Side-chain changes in a minibinder designed against a bacterial gamma-glutamylcyclotransferase

Target gamma-glutamylcyclotransferase: MTALPQPADLVLVAFLPHPRDLEIARVLGWYRIPLATAPKVVAVDWLAFYQPAAFGPAHRWRIEWVAPVLGHELVTRRELFRDEPDHPRAHEKYYKVQLGPLVRLPQPILAQRWRRVIFLYTTGERLLAARTLYDLVVRDGERRLLWRALRERADRPYRAQTTPDEVPPEILALLLMESSQKST

Starting 66-residue minibinder: EDKEFEFERILQMFDAWGGDYTKKQLKAFIDAAAKSLGISKDEAAKLYAKIMGIDDKDAFIEWLKQ

Folding the sequences together gives this model.
């Protein structure tokens, strides 16, 4: 029998830039996140994979797969892709999130109008009940409880980040505009 | 209505990046979101307060301006 998230489990919705990244998660058992744009906490219980336009008409704009998180480590891109030592980003740091076997959701969770999603925290309860990505949103007191749990999972001392007076340009680009070749 | 829907989307992603973000980070986000959505900073702050369940929206907006 295939296990699904428990209601209290912490879930990170994480987009897959390309179908190859789903294959890496399924076959090699990891998902990579660039450190420069990483979400605050990666030590969640489950990843839920959001499939953007690159997945084609049958699979795009939905979540179909979840995977249990077994751990993570900080590595360079060169360490992830040893056959690409000369890649322009070879020295960049990534979280390598280690995964258990992927599990197909009984029903897909549809993006509908929320097609530009990168990272979103939710709970197993919301994930199991959701029809749309909007159903995953955690607000008010529930948000406060979720973030208390997430803070307890952080590897680094949890604190406000040192920032300029504005949101960093690279974060703003990810939130408000289509990103590079892997998002659309 | 459509602007509130889009504001909530970008807020959730900002939230995931920032965690317990500072007042300065929040002000920067609200300013950027307002520009992107074509609404005033006060309107964006009201949307934030609504979505986050802040009871005294006027007190929040005043605090944010300090």
């Amino acid at each position: 029998m295939t296990a699904l998230p428990q209601p209290a489990d912490l879930v990170l919705v994480a987009f897959l830039p390309h179908p190859r990244d789903l294959e890496i998660a399924r076959v090699l058992g990891w998902y990579r996140i660039p450190l420069a744009t990483a979400p605050k906490v990666v030590a969640v219980d489950w990843l839920a994979f959001y499939q953007p336009a690159a997945f084609g008409p049958a699979h795009r704009w939905r979540i179909e797969w979840v995977a249990p998180v077994l751990g993570h480590e900080l590595v360079t891109r060169r360490e992830l892709f040893r056959d690409e030592p000369d890649h322009p980003r070879a020295h960049e740091k990534y979280y390598k999130v280690q995964l258990g076997p992927l599990v197909r959701l009984p029903q897909p969770i549809l993006a509908q109008r929320w097609r530009r999603v990168i990272f979103l925290y939710t709970t197993g309860e919301r994930l199991l009940a959701a029809r749309t990505l909007y159903d995953l949103v955690v607000r008010d007191g529930e948000r406060r409880l979720l973030w208390r749990a997430l803070r307890e999972r952080a590897d680094r001392p949890y604190r406000a980040q040192t920032t300029p007076d504005e949101v960093p340009p690279e974060i703003l680009a990810l939130l408000l505009m289509e990103s590079s070749q892997k998002s659309t | 209505e459509d602007k509130e829907f889009e504001f909530e989307r970008i807020l959730q992603m900002f939230d995931a990046w920032g965690g317990d973000y500072t007042k300065k980070q929040l002000k920067a986000f609200i300013d950027a979101a307002a520009k992107s959505l074509g609404i005033s900073k006060d309107e964006a702050a009201k949307l934030y307060a609504k979505i986050m369940g802040i009871d005294d929206k006027d007190a929040f907006i005043e605090w944010l301006k300090q």

The site on the target combined nonpolar residues, including W114, I118, F119, L120, Y134 and a helix bearing I171 and L175, with the basic residues K40, R113, R139, R143 and R151. The binder met it mainly through its first helix. All structures and outcomes here were computed, and none was measured. Each mutant of the binder was compared with the reference, the best design up to that point.

The first mutant, D2→I + D15→K, replaced two helix 1 aspartates that formed salt bridges with target R113 and R143, respectively. Predicted binding was far weaker, and the binder could not be placed reliably. Losing both acids while bringing a lysine toward an arginine was probably unfavorable, although the two effects were not separated.

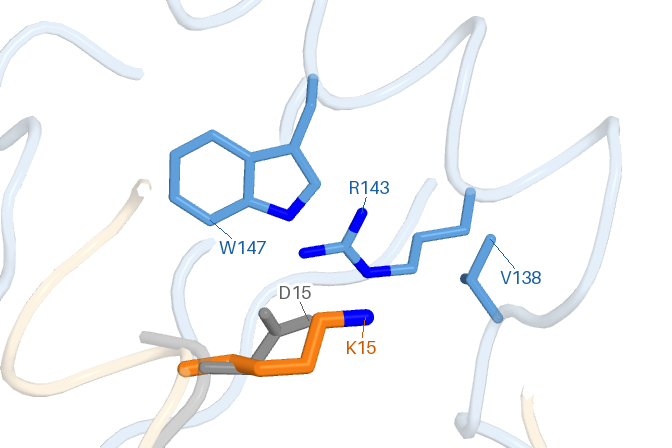
D15→K near target V138, R143 and W147, with the mutant laid onto the reference pose (old side chain gray, new one orange, target residues blue). Throughout, dashed lines are the polar contacts of just the one model drawn; the text follows the consensus of the predictions, so the two can differ.

D20→V altered the loop after helix 1, where the aspartate paired with target R151. The mutation was predicted to diminish binding. No dependable model of the complex emerged, but valine cannot form a salt bridge, which was a plausible cause.

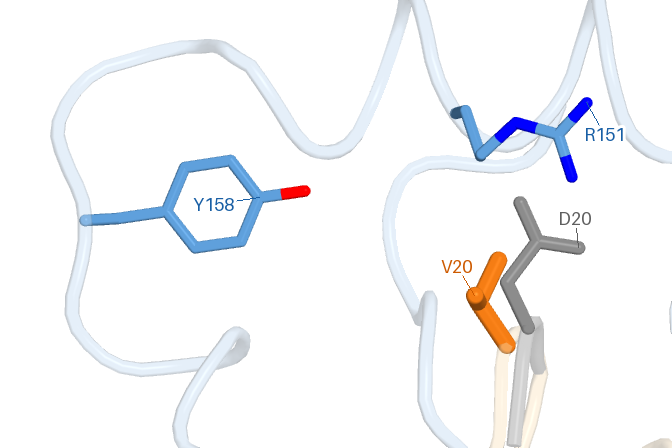
D20→V beside target R151 and Y158.

F5→D exchanged a helix 1 ring that lay against target R113, W114 and Y134. Predicted binding weakened, and the binder's position was uncertain. A small charged group was presumably a poor partner for the target's aromatic rings.

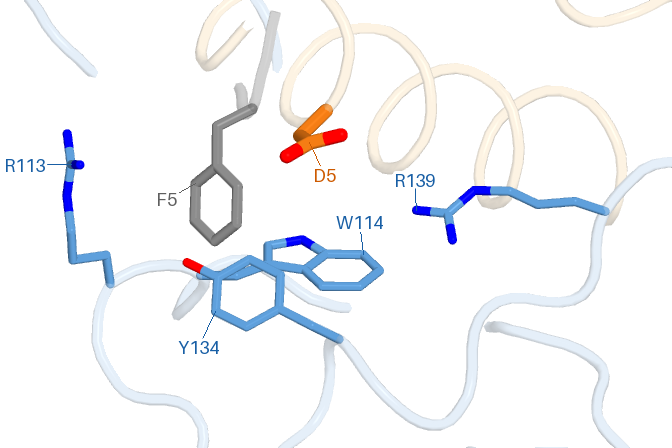
F5→D with target R113, W114, Y134 and R139.

D15→E lengthened the acid paired with target R143 by one methylene group. It was predicted to boost binding, and the mutant replaced the starting design as the reference. The salt bridge persisted, while binder E8 stopped packing against target Y134. Glutamate may have reached the arginine with better geometry, though the contacts alone did not explain the gain.

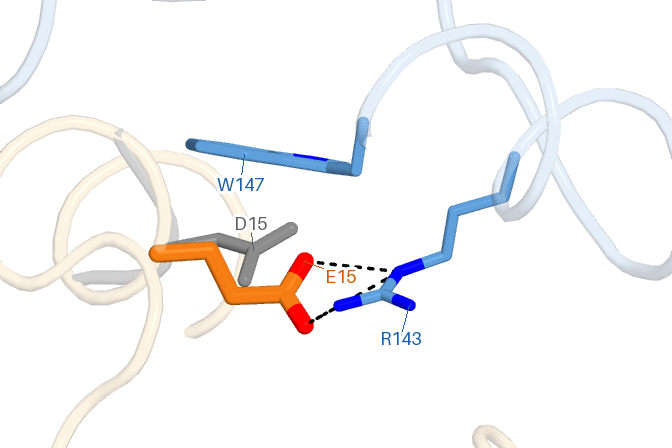
D15→E next to target R143 and W147.

In R9→L + G19→P, the helix 1 arginine had touched target W114, hydrogen-bonded to the R116 backbone and paired with E178, while the loop glycine had only grazed target K40 and W147. Predicted binding was stronger, and both mutations were kept. L9 settled among target W114, L120, L133, Y134 and V137, and P19 rested on target W147. Leucine probably suited this hydrophobic cluster and proline may have stiffened the loop, but neither could be credited alone.

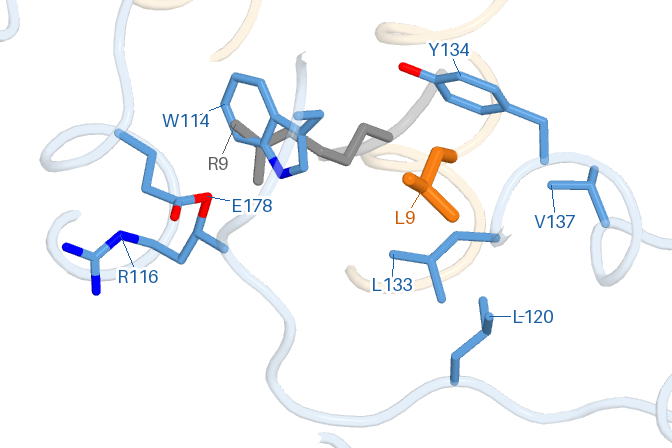
R9→L among target W114, R116, L120, L133, Y134, V137 and E178.

Next came W17→F + S36→E. W17, at the end of helix 1, hydrogen-bonded to the target backbone at T37 and A38 and contacted I118, F119 and I171. S36, in helix 2, touched target W114 and L176. Predicted binding was essentially unchanged, so the reference stood. F17 lost the hydrogen bonds but added packing against target A38 and P39, and E36 gained a salt bridge to target R116. Gains and losses may have cancelled.

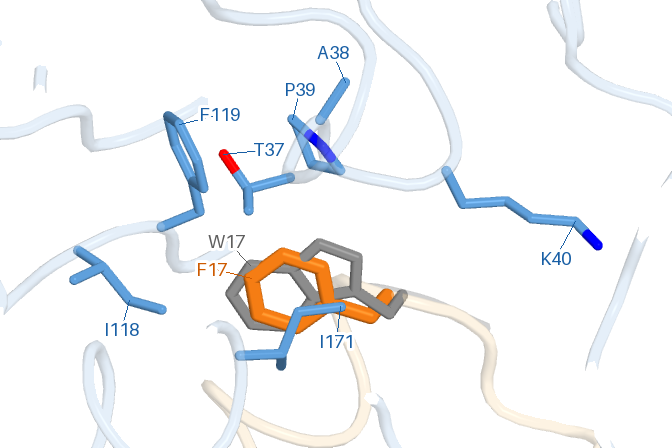
W17→F with target T37, A38, P39, K40, I118, F119 and I171.

Q25→R + I51→N changed a helix 2 glutamine lying against target D165 and V167 and a helix 3 isoleucine with no consistent target contact. The pair was predicted to diminish binding greatly. R25 only brushed target E166 and V167, and binder K24 lost contact with target D165. These modest changes hardly explained so large a drop, and the polar asparagine may have disturbed the binder's own fold.

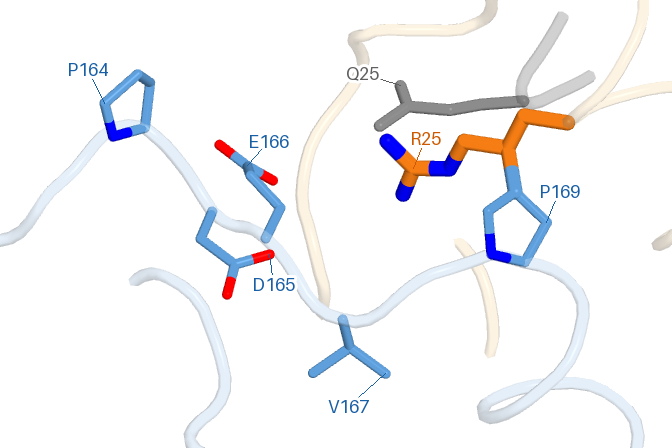
Q25→R near target P164, D165, E166, V167 and P169.

F5→L returned to a phenylalanine that by now packed only against target Y134. Predicted binding strengthened, and this mutant became the reference. L5 kept that contact, and binder W17 gained one with target P39. Taken with the aspartate result, this suggested that position 5 favored a hydrophobic side chain but did not need a ring.

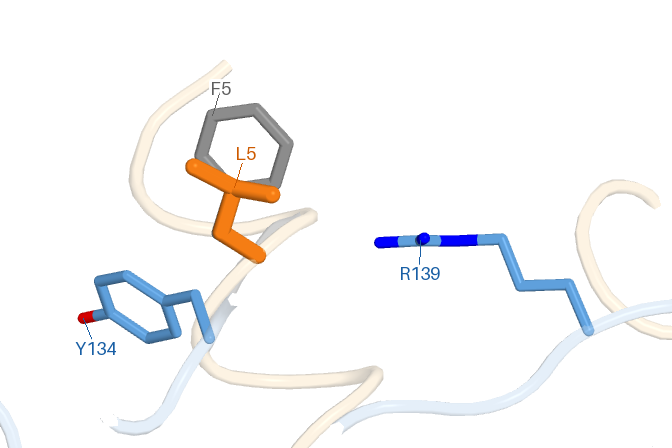
F5→L beside target Y134 and R139.

E15→Q + A16→I altered neighbors in helix 1. E15 paired with target R143, while A16 sat against target F119 and Y121 and shared a backbone hydrogen bond with K40. Predicted binding was weaker. The binder shifted, neither new residue held a lasting contact, and binder W17 lost its hydrogen bonds to the target. The missing charge, a branched side chain crowding alanine's space, or both could have been responsible.

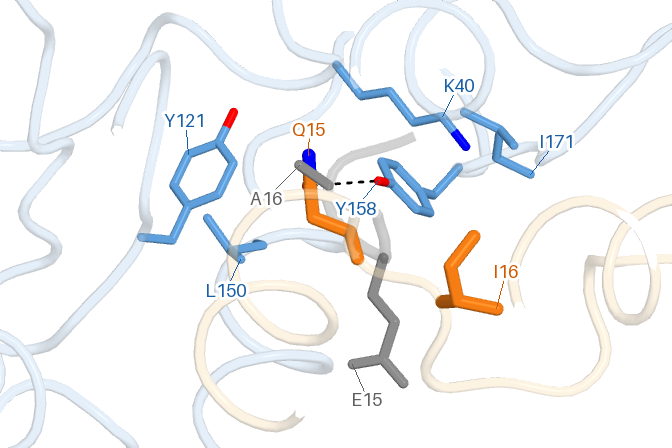
E15→Q + A16→I near target K40, Y121, L150, Y158 and I171, with the old binder laid onto the new pose.

G18→Y + M52→F replaced a loop glycine that scarcely reached target K40 and W147 and a helix 3 methionine that touched target R143. The combination was predicted to boost binding and was carried forward. Y18 packed against target V167, whereas F52 had no persistent target partner. Binder E8 gained packing with target V137 and R139, and binder M13 with target F119, although L9 and Q12 gave up some contacts. The tyrosine may have extended the interface, but an indirect effect of F52 was also possible.

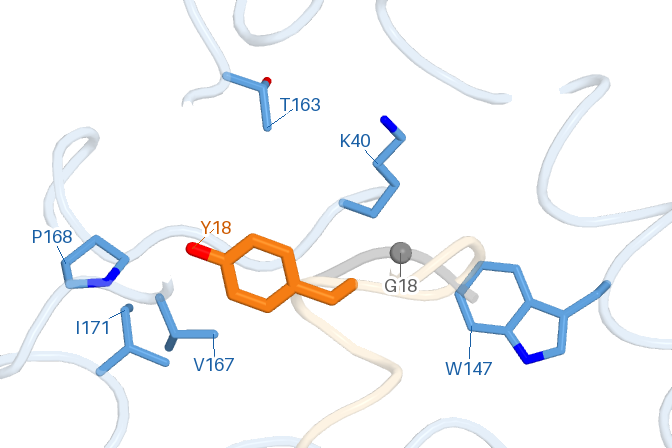
G18→Y with target K40, W147, T163, V167, P168 and I171.

In E8→W + W17→Y, the helix 1 glutamate had touched target V137 and formed a salt bridge with R139. The tryptophan had hydrogen-bonded to the target's T37 backbone and contacted I118, F119, I171, L174 and L175. Predicted binding was weaker. W8 kept its neighbors without the salt bridge. Y17 kept the hydrogen bond but traded packing with target I118, L174 and L175 for T37, A38 and P39. Either the lost charge pair or the reduced reach into the target helix could have mattered.

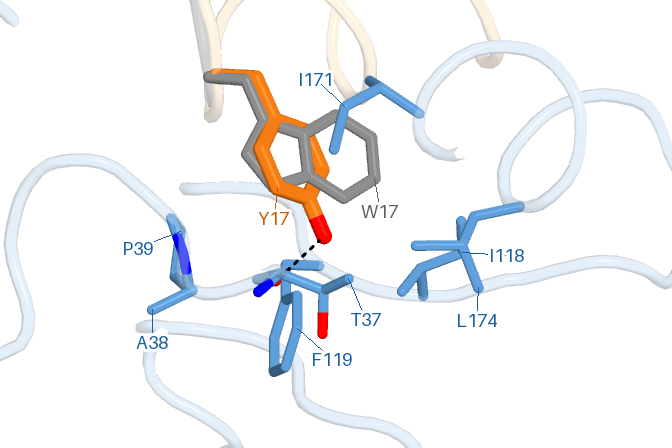
W17→Y among target T37, A38, P39, I118, F119, I171 and L174.

L9→V shortened the side chain nestled among target L120, L133, Y134 and V137. This single mutation was predicted to diminish binding. V9 touched only target W114 and Y134. Valine was probably too short to fill the cluster, and its β-branching is also less favorable in a helix.

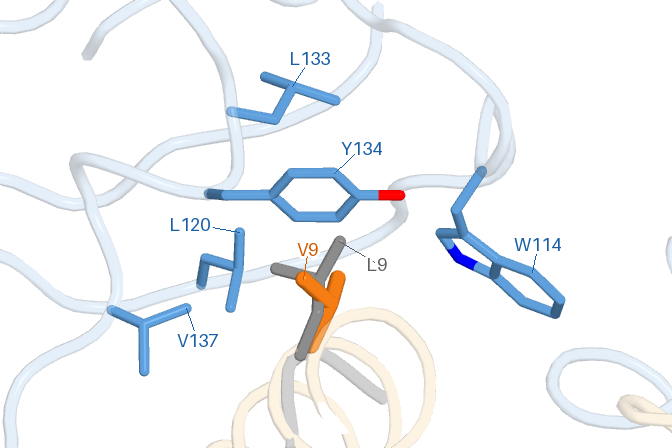
L9→V with target W114, L120, L133, Y134 and V137.

W17→S + A28→W removed the tryptophan that spanned target T37, I118, F119 and the I171 helix, and placed one in binder helix 2, where alanine lightly touched target V167 and L172. Predicted binding was much weaker. S17 made only glancing contacts, while W28 lay against target L172. Serine probably left a gap that a ring elsewhere could not offset, though W28 may have carried its own cost.

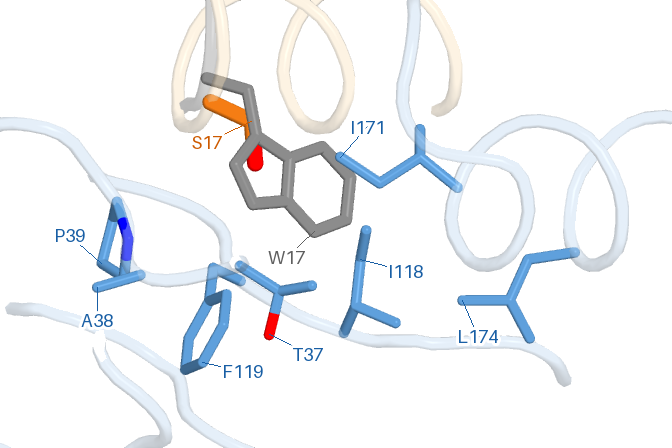
W17→S near target T37, A38, P39, I118, F119, I171 and L174.

P19→D + Q25→R changed the proline resting on target K40 and W147 and the glutamine that contacted target D165 and V167 and hydrogen-bonded to the P164 backbone. The pair was predicted to diminish binding. D19 kept proline's contacts and added a salt bridge to target R151, while R25 lost only target D165. The new charge pair may not have repaid a more flexible loop. Since both mutants containing Q25→R fared poorly, the arginine was also suspect, but it was never tested alone.

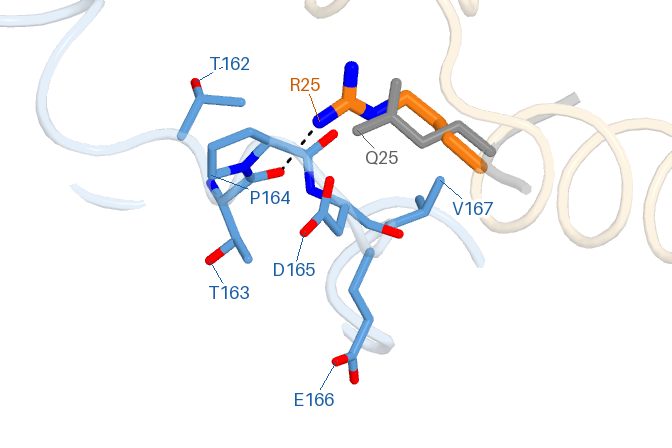
Q25→R alongside target T162, T163, P164, D165, E166 and V167.

L9→M + I10→Y involved the leucine in the target's L120, L133, Y134 and V137 cluster and the adjacent isoleucine, which touched target W114 and L176. Predicted binding weakened sharply. M9 exchanged target L120 for W114, and Y10 contacted target W114 and L175, hydrogen-bonding to the latter's backbone. Meanwhile, binder M13 lost target F119, L120 and L175, suggesting that the new side chains had disrupted packing farther along the helix.

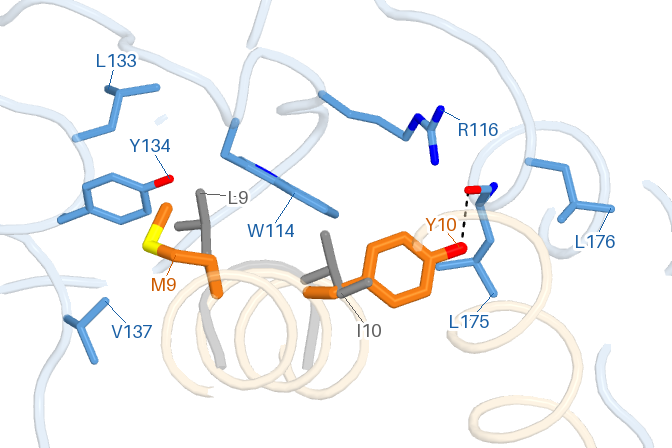
L9→M + I10→Y with target W114, R116, L133, Y134, V137, L175 and L176.

E6→Y + M13→I changed two helix 1 residues. E6 paired with target R113 and touched W114 and Y134, and M13 reached target V117, F119, L120 and L175. The mutations were predicted to diminish binding greatly. Y6 retained the packing without the salt bridge, and I13 contacted only target V117. Branched isoleucine probably lacked methionine's flexible reach, although the lost charge may have contributed too.

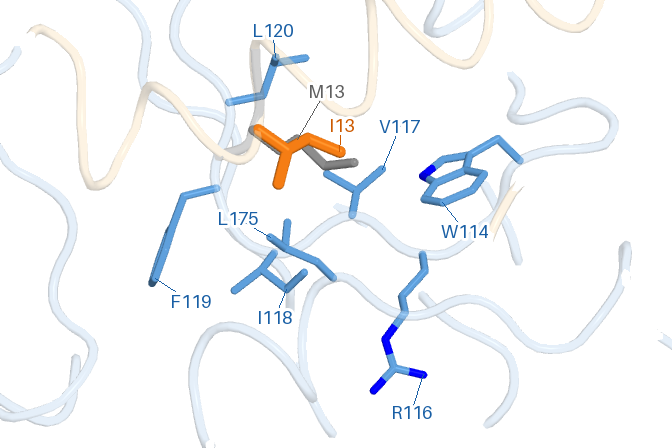
M13→I among target W114, R116, V117, I118, F119, L120 and L175.

The best design overall carried F5→L + R9→L + D15→E + G18→Y + G19→P + M52→F, and its predicted binding was far stronger than that of the starting design, with a confidently modelled interface.

Its sequence was: EDKELEFELILQMFEAWYPDYTKKQLKAFIDAAAKSLGISKDEAAKLYAKIFGIDDKDAFIEWLKQ

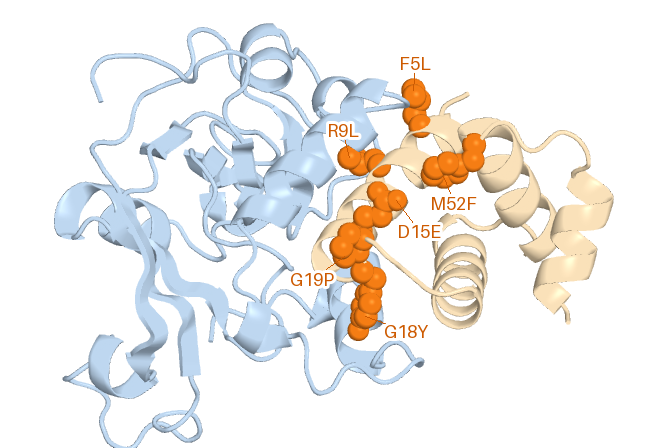
The whole final complex, with the target pale blue, the binder pale orange and side chains that differ from the start shown as orange spheres.

Against this target, the predictions favored a binder with a closely fitted hydrophobic face on helix 1. Single mutations supported leucine at position 5, against target Y134, and leucine over valine at 9, in the cluster around target L120 and L133. Paired mutations suggested, less directly, isoleucine at 10, methionine at 13, a small residue at 16 and a large aromatic at 17. Tyrosine at 18 and proline at 19 extended this face to target V167 and W147.

Around that face, the predictions favored acids opposite the target's arginines, most clearly binder E15 for R143 and binder D20 for R151, with binder D2, E6 and E8 adding further salt bridges. They argued against removing these acids, putting aspartate at position 5 or shortening position 9. With less certainty, they also disfavored a small residue at 17, added bulk at 10 or 16, branching at 13, arginine at 25 and a polar replacement for binder I51.